# A minibinder against ATP synthase subunit delta

The binder covers a largely hydrophobic surface of ATP synthase subunit delta from Spirochaetota, made of two helices and the strands between them, with charged residues at the rim. The target sequence may represent one domain of the protein. All structures and outcomes here are a model's predictions, and none is an experimental measurement.

Target: MKKLLDNYSKALLEIAVEENSLSEILSTAEAFIEKIFDEENTFFFSLSRSEQKEIIQKSNLPFVFESLILEILNNGRIAFLKQILEDFIEKAFSSLGKESAELILSKEENPLWIQEIIGLFSKRLNKELKVKIKIDPEIIGGFVFYHKGYEYNLSISHYLRKLSEQVYEYTS

Starting binder, with 76 residues and four helices: DEDDEDDEDKAKRMKEAIRLLKKAAENGSDKDILEAFGAVAAVNGDEELKLFEKLLKDPNDVEAFKELIDFAFDYQ

This is the structural model for those sequences.
């Protein structure tokens, strides 16, 4: 089973690379996962195979991507679709030289603002990033950014801890 | 003159300001957090604090956020 799932993701990667469409197919896969596997869209997996096929065909997907999804569906493997696409995304990121990161913020923010902030990190690092957003009110404000095993903590909480240590040193 | 006198008093004021800010963060509104943060800034007004204050006043200030990012990568 694991080898079979790997065969699907490798096939998609190889074809997308050969056709010079890897960035497009990667973006398509990310959007498709968000659409289909959103908690609100569990409805897709309750549908018949025929209904699932219709939705896939009406989604205006690139030919290579649509063909793969339909092949998975026709072979009775739609239950593994998420795993196959996640594996593809990881392979595609590696092939494109993109890097993973995590950004922790204190509260929910406007999606357009978040995209702009991610762009700032990407520009600063001169790398395309796949950024996972987390919300942690305990940081109070600012951010915590994890990238390649490094922590860049510019949160108010962290700053207060540093000040507390300085104040303790004064009174010692 | 004032500088020499204030070291122990400054430390006491900073401890109280930090305590108030932590309490505000647990139970207060964004306004309460900003007011308590002002007390910290009044005792220790460095460049990093000024950026945090800007972001608390306007969380969508992209330029202030960019400056904070630059600060993080320049001093790590």
């Amino acid at each position: 089973m694991k080898k079979l799932l790997d065969n699907y993701s490798k096939a998609l990667l190889e074809i997308a690379v050969e056709e010079n469409s890897l960035s497009e197919i990667l973006s398509t896969a990310e959007a498709f996962i968000e659409k289909i596997f959103d908690e609100e869209n569990t409805f897709f997996f309750s549908l018949s195979r025929s209904e699932q096929k219709e939705i896939i065909q009406k989604s205006n997907l690139p030919f290579v991507f649509e063909s793969l999804i339909l092949e998975i569906l026709n072979n009775g493997r739609i239950a593994f679709l998420k795993q196959i696409l996640e594996d593809f995304i990881e392979k595609a990121f590696s092939s494109l030289g993109k890097e993973s990161a995590e950004l922790i913020l204190s509260k929910e923010e406007n999606p357009l603002w978040i995209q702009e902030i991610i762009g700032l990190f990407s520009k600063r690092l001169n790398k395309e990033l796949k950024v996972k957003i987390k919300i942690d009110p305990e940081i109070i404000g600012g951010f915590v950014f994890y990238h390649k095993g490094y922590e860049y903590n510019l949160s108010i909480s962290h700053y207060l801890r540093k000040l507390s240590e300085q104040v303790y040193e004064y009174t010692s | 003159d004032e500088d020499d006198e204030d070291d122990e008093d400054k430390a006491k004021r900073m401890k109280e300001a930090i305590r108030l800010l932590k309490k505000a963060a647990e139970n207060g509104s964004d306004k309460d957090i900003l007011e308590a943060f002002g007390a910290v800034a009044a005792v220790n007004g460095d460049e990093e604090l000024k950026l945090f204050e800007k972001l608390l006043k306007d969380p969508n200030d992209v330029e202030a956020f960019k400056e904070l990012i630059d600060f993080a990568f320049d001093y790590q």

Each candidate carries two swaps in the binder and is compared with the baseline, the best design so far.

## The rim and the helical faces

E48Y with N60I comes out far behind in the prediction. Binder Glu48 forms a salt bridge with target Lys162, and Asn60 lies against target Trp113. Tyrosine cannot supply that charge pair, but the candidate has no reliable pose, so the cause stays uncertain.

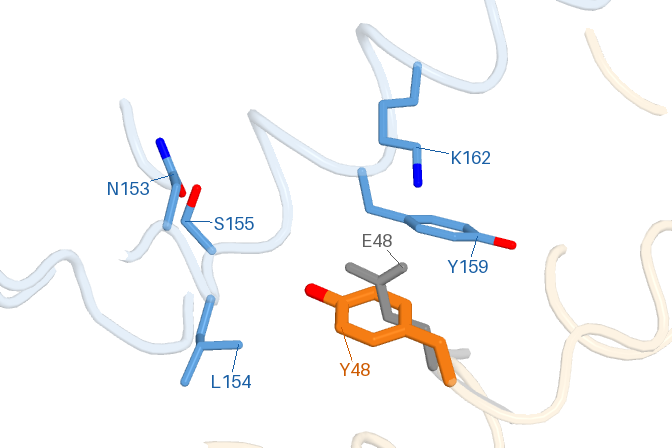
E48Y near target Leu154, Tyr159 and Lys162, with the old side chain gray, the new one orange and target residues blue. These views use one predicted model apiece and draw its polar contacts as dashes; the discussion ignores those that don't recur across predictions.

I69L with Q76N is expected to hurt badly. Binder Ile69 sits among target Leu120, Phe121 and Phe143, while Gln76 touches target Tyr152. Both swaps are chemically mild, yet the model cannot place the binder with confidence.

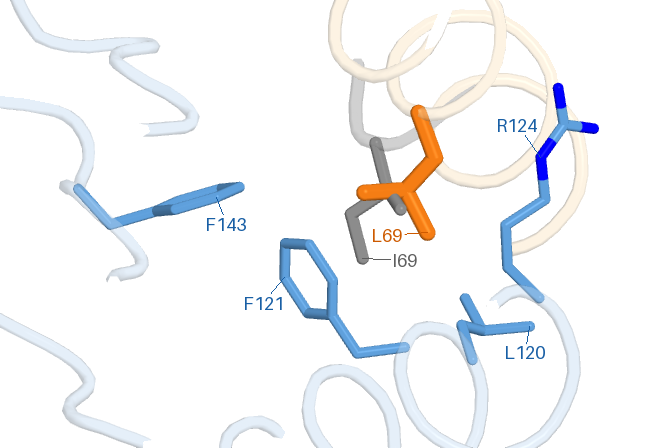
I69L beside target Leu120, Phe121 and Phe143.

L21I with V43I comes out far ahead in the prediction and becomes the baseline. In the first helix, Leu21 rests on target Leu160, whereas Ile21 reaches target Leu163, Ser164 and Val167. Position 43 makes no lasting contact either way. Isoleucine's branching may suit this helical face, although neither swap is tested alone.

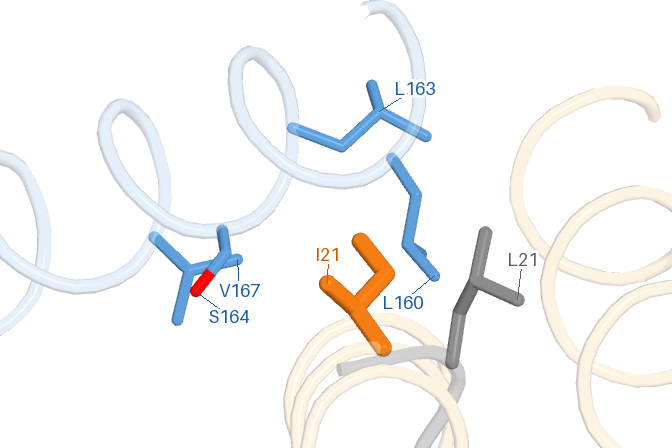
L21I with target Leu160, Leu163, Ser164 and Val167, the old binder laid onto the new pose.

## The strands and their neighbours

F52Y with I69M leaves the prediction about level, and the baseline stays. Tyr52 keeps the third helix's packing and adds hydrogen bonds to the backbone of target Leu154 and Ser155. Met69 meets the same partners as isoleucine. Losses elsewhere, including binder Asn60's backbone hydrogen bond to target Trp113, may offset the gain.

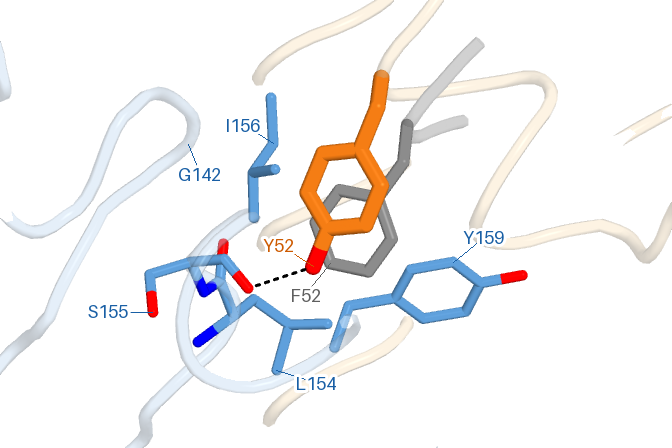
F52Y beside target Leu154, Ser155, Ile156 and Tyr159.

A large setback is predicted for L56V with K66N. In the baseline, Leu56 touches target Ile156 and Lys66 lies on target Leu120. Asparagine lacks lysine's long hydrocarbon stem, which could matter, but no dependable pose emerges to show it.

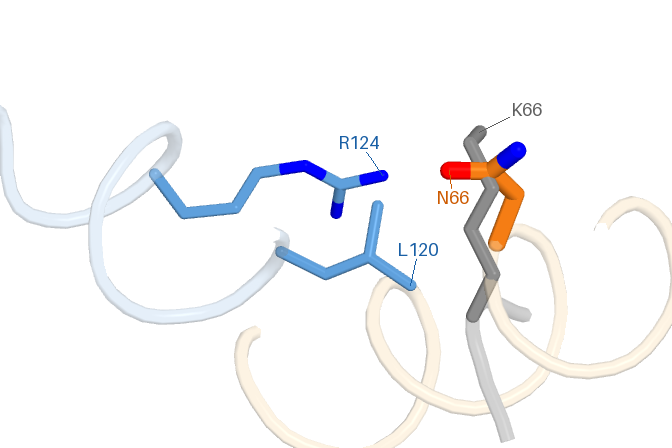
K66N near target Leu120 and Arg124.

L49F with F71M is expected to hurt. Phe49 still leans on target Tyr159, but Met71 only grazes target Leu154, where the phenylalanine sat firmly. Weaker cover of that strand is one possible cause.

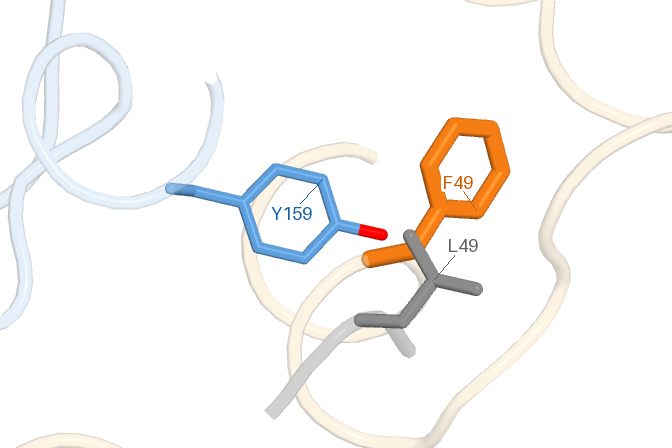
L49F against target Tyr159.

L56V with F65S comes out ahead in the prediction, and both swaps join the baseline. Val56 still touches target Ile156. In the fourth helix, Phe65 spreads across target Leu105, Trp113, Ile117, Gly142 and Phe143, while Ser65 keeps only Phe143. Elsewhere, binder Met14, Ile33 and Val40 gain target Thr171, Ile156 and Leu163, respectively, though some other contacts lapse. Removing bulk may let the helices settle differently. Valine's tolerance here also casts suspicion on K66N in the earlier pairing.

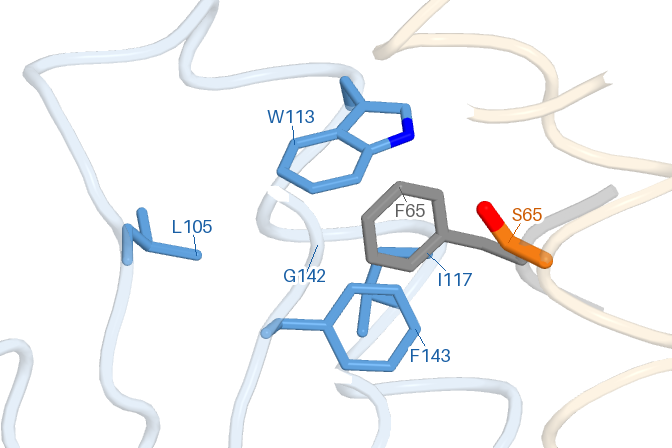
F65S among target Leu105, Trp113, Ile117 and Phe143.

F52M with S65K falls far behind in the prediction. Lys65 gains a salt bridge to target Glu116 and lies along Trp113, Ile117 and Leu120, but Met52 loses the ring's firm hold on target Leu154 and Tyr159. The pose shifts, and binder Ile21 leaves target Leu163. The new charge pair apparently cannot compensate.

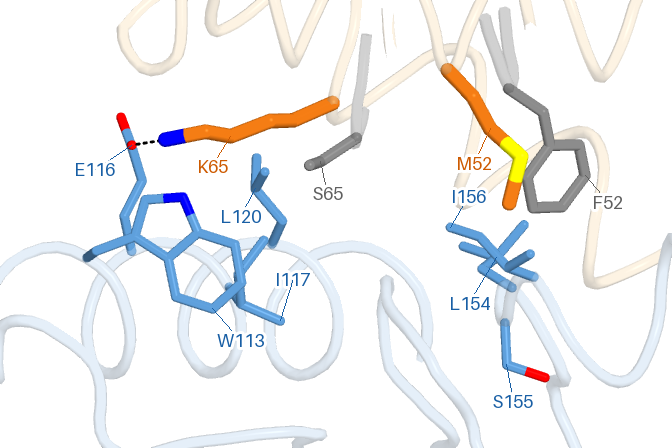
S65K and F52M near target Trp113, Glu116, Leu120 and Leu154.

A25W with F52E is also expected to hurt greatly. Ala25 skims target Ile140 and Leu160, and the much larger tryptophan merely brushes Ser164. Glu52 gives up the packing on target Leu154 and Tyr159, suggesting that a carboxylate is a poor substitute for a ring there.

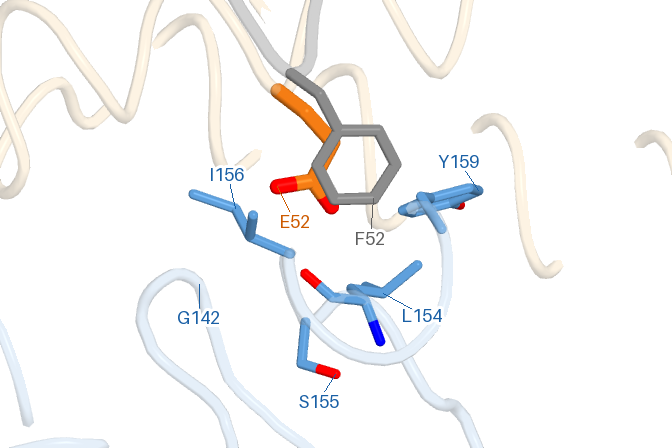
F52E beside target Leu154, Ile156 and Tyr159.

## The target's last helix and nearby loops

The prediction puts I43M with L49D far behind. Binder Ile43, which now rests on target Tyr170, loses that contact as methionine. Asp49 hydrogen-bonds to target Tyr159 but lacks leucine's contact with Leu163. Both changes plausibly loosen the hydrophobic packing along this helix.

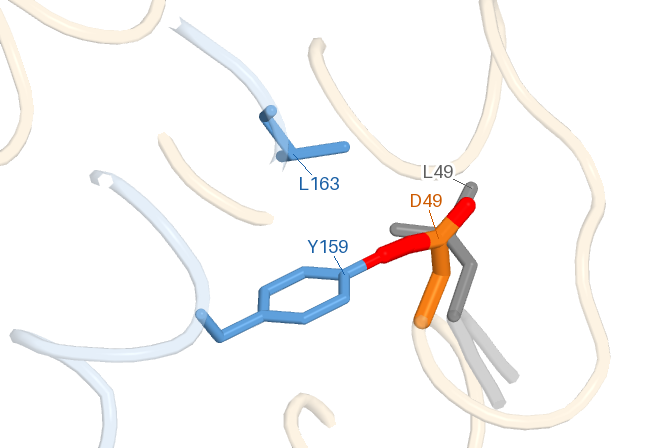
L49D with target Tyr159 and Leu163.

G28L with L49F is expected to hurt severely. Gly28, in a binder loop, lightly touches target Ile140, while leucine finds no stable partner and may strain the turn. Phe49 keeps its packing on target Tyr159 but loses the backbone hydrogen bond to it and the contact with Leu163.

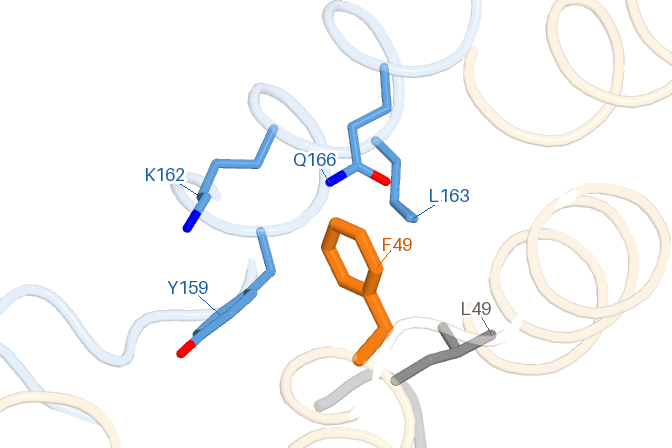
L49F near target Tyr159, Lys162 and Leu163.

A25S with N60E makes little predicted difference and is not kept. Ser25 is as peripheral as alanine. Glu60 stays on target Trp113 and trades a hydrogen bond to Glu109 for one to the Asn110 backbone. Its negative charge close to target Glu109 may cancel any benefit.

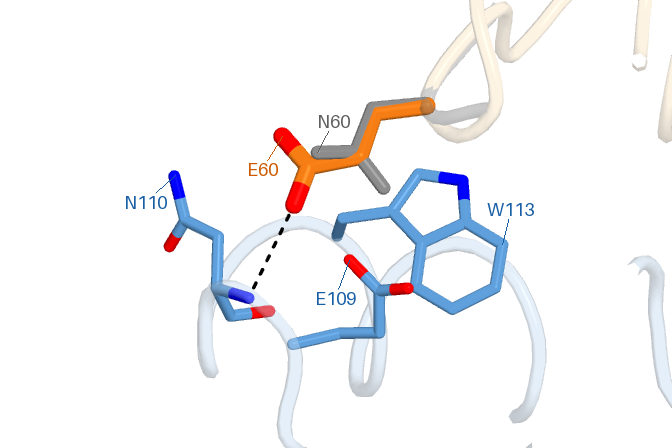
N60E beside target Glu109, Asn110 and Trp113.

## The binder's fourth helix and central aromatics

S65D with D70Y comes out far behind in the prediction, without a trustworthy pose. The swaps put a charge where Ser65 meets target Phe143 and remove the acid that pairs with target Arg124. Either could be responsible.

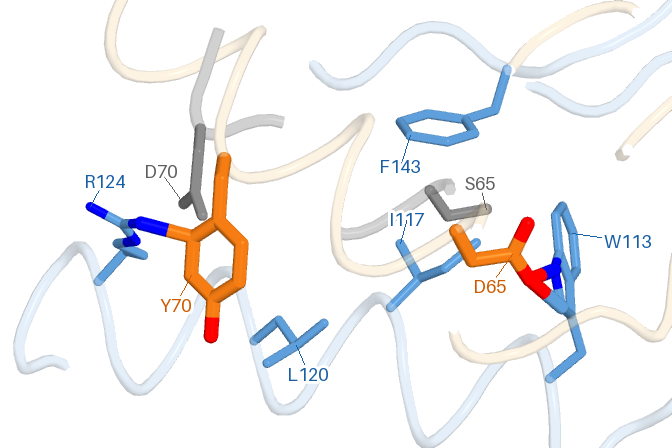
S65D and D70Y near target Trp113, Phe143 and Arg124.

P59N with L68W is expected to hurt heavily, and again the binder's placement is uncertain. Loop residue Pro59 hardly reaches target Trp113, while Leu68 sits on target Leu154. Losing proline's rigidity or crowding the strand with tryptophan might explain the result.

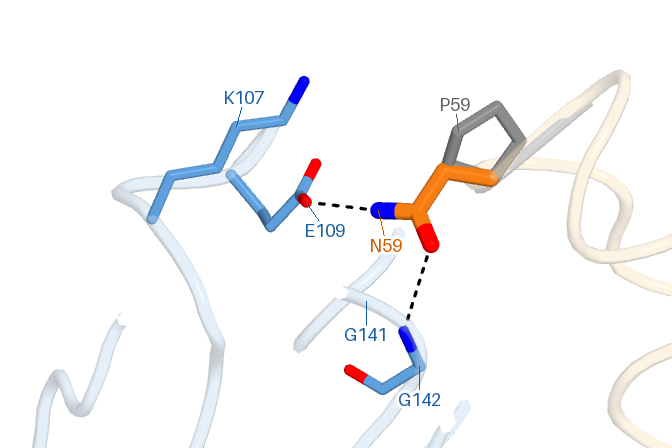
P59N near target Lys107, Glu109 and Gly142.

S65F with F73L lands behind in the prediction. Restored Phe65 regains target Trp113, Ile117 and Gly142, but binder Ile43 and Asn44 lose target Tyr170. Leu73 keeps target Arg124, Leu125 and Tyr152 while losing Phe121. Both the renewed bulk and the missing aromatic contact may contribute.

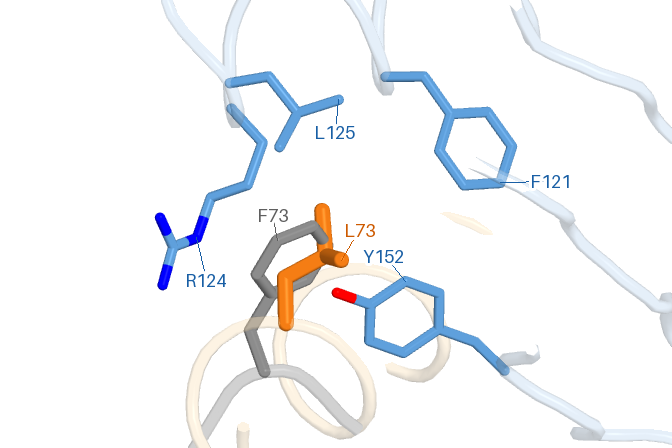
F73L among target Phe121, Arg124, Leu125 and Tyr152.

F37T with K66Y is expected to hurt substantially. Phe37, in the second helix, covers target Tyr159 and Leu163, whereas threonine scarcely reaches Leu163. Tyr66 keeps the contact with target Leu120, so the lost ring at 37 seems the likelier cause, though the pair cannot be separated.

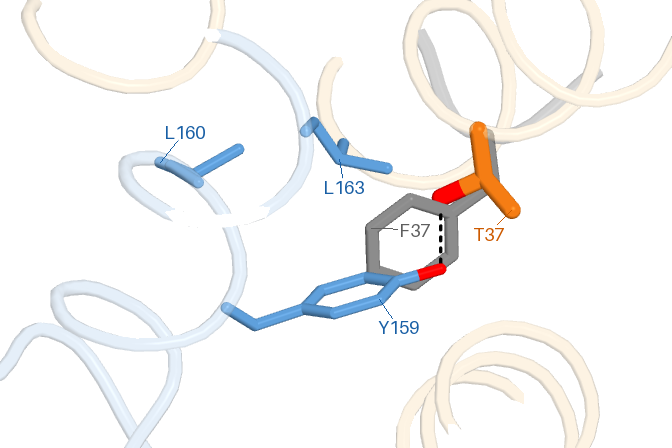
F37T beside target Tyr159, Leu160 and Leu163.

M14H with F52Y comes out about even in the prediction and is not adopted. His14 retains target Val167 and Thr171 and adds Tyr170. Tyr52 matches phenylalanine's packing on target Leu154 and Tyr159, this time without added hydrogen bonds.

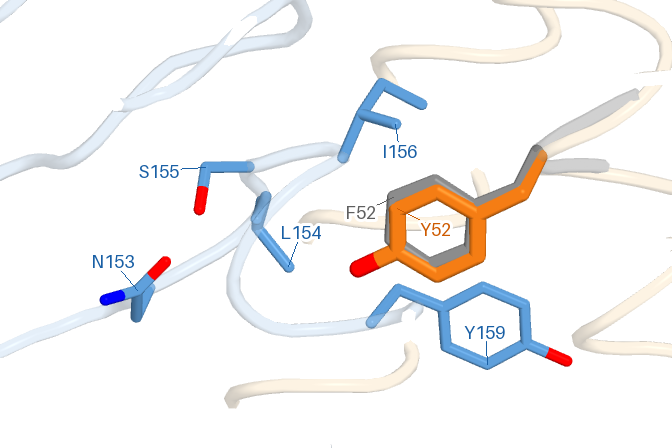
F52Y with target Leu154 and Tyr159.

## The complete interface

The best design carries L21I, V43I, L56V and F65S. It comes out far ahead of the start in the prediction, with a confidently modelled interface.

Final binder: DEDDEDDEDKAKRMKEAIRLIKKAAENGSDKDILEAFGAVAAINGDEELKLFEKLVKDPNDVEASKELIDFAFDYQ

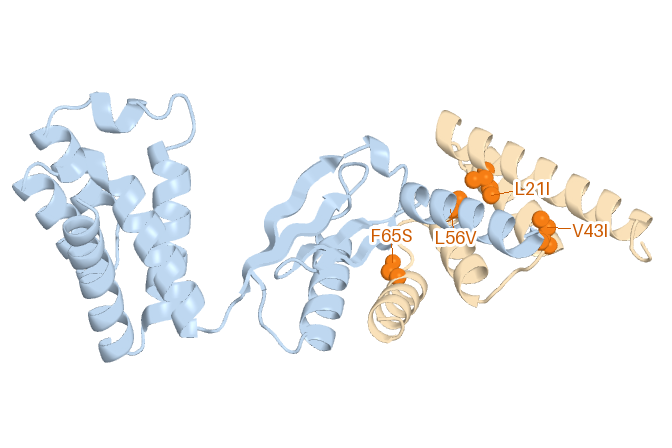
The final complex, with the target pale blue, the binder pale orange and the side chains that differ from the start as orange spheres.

## What this target wants from a binder

Because swaps come in pairs, single-position preferences remain inferences. Along the target's last helix, from Ile156 to Tyr170, the predictions favor hydrophobic cover from the binder: isoleucine at 21 and 43, phenylalanine at 37, leucine at 49 and valine at 56. Position 52 appears to need an aromatic ring, phenylalanine or tyrosine, against target Leu154 and Tyr159.

Across the strands and the target's other helix, the favored binder has Leu68, Ile69 and Phe73, with methionine apparently tolerated at 69 and a small, neutral serine at 65. At the rim, it keeps Lys66 on target Leu120, Glu48 paired with target Lys162, and Asp70 and Asp74 paired with target Arg124.

The predictions disfavor candidates with a charge at 49, 52 or 65, phenylalanine at 49, bulky replacements at 25, 28 or 68, or the loss of the acid at 48 or 70. An added hydrogen bond or salt bridge does not by itself bring a predicted gain, especially when hydrophobic packing is lost alongside it.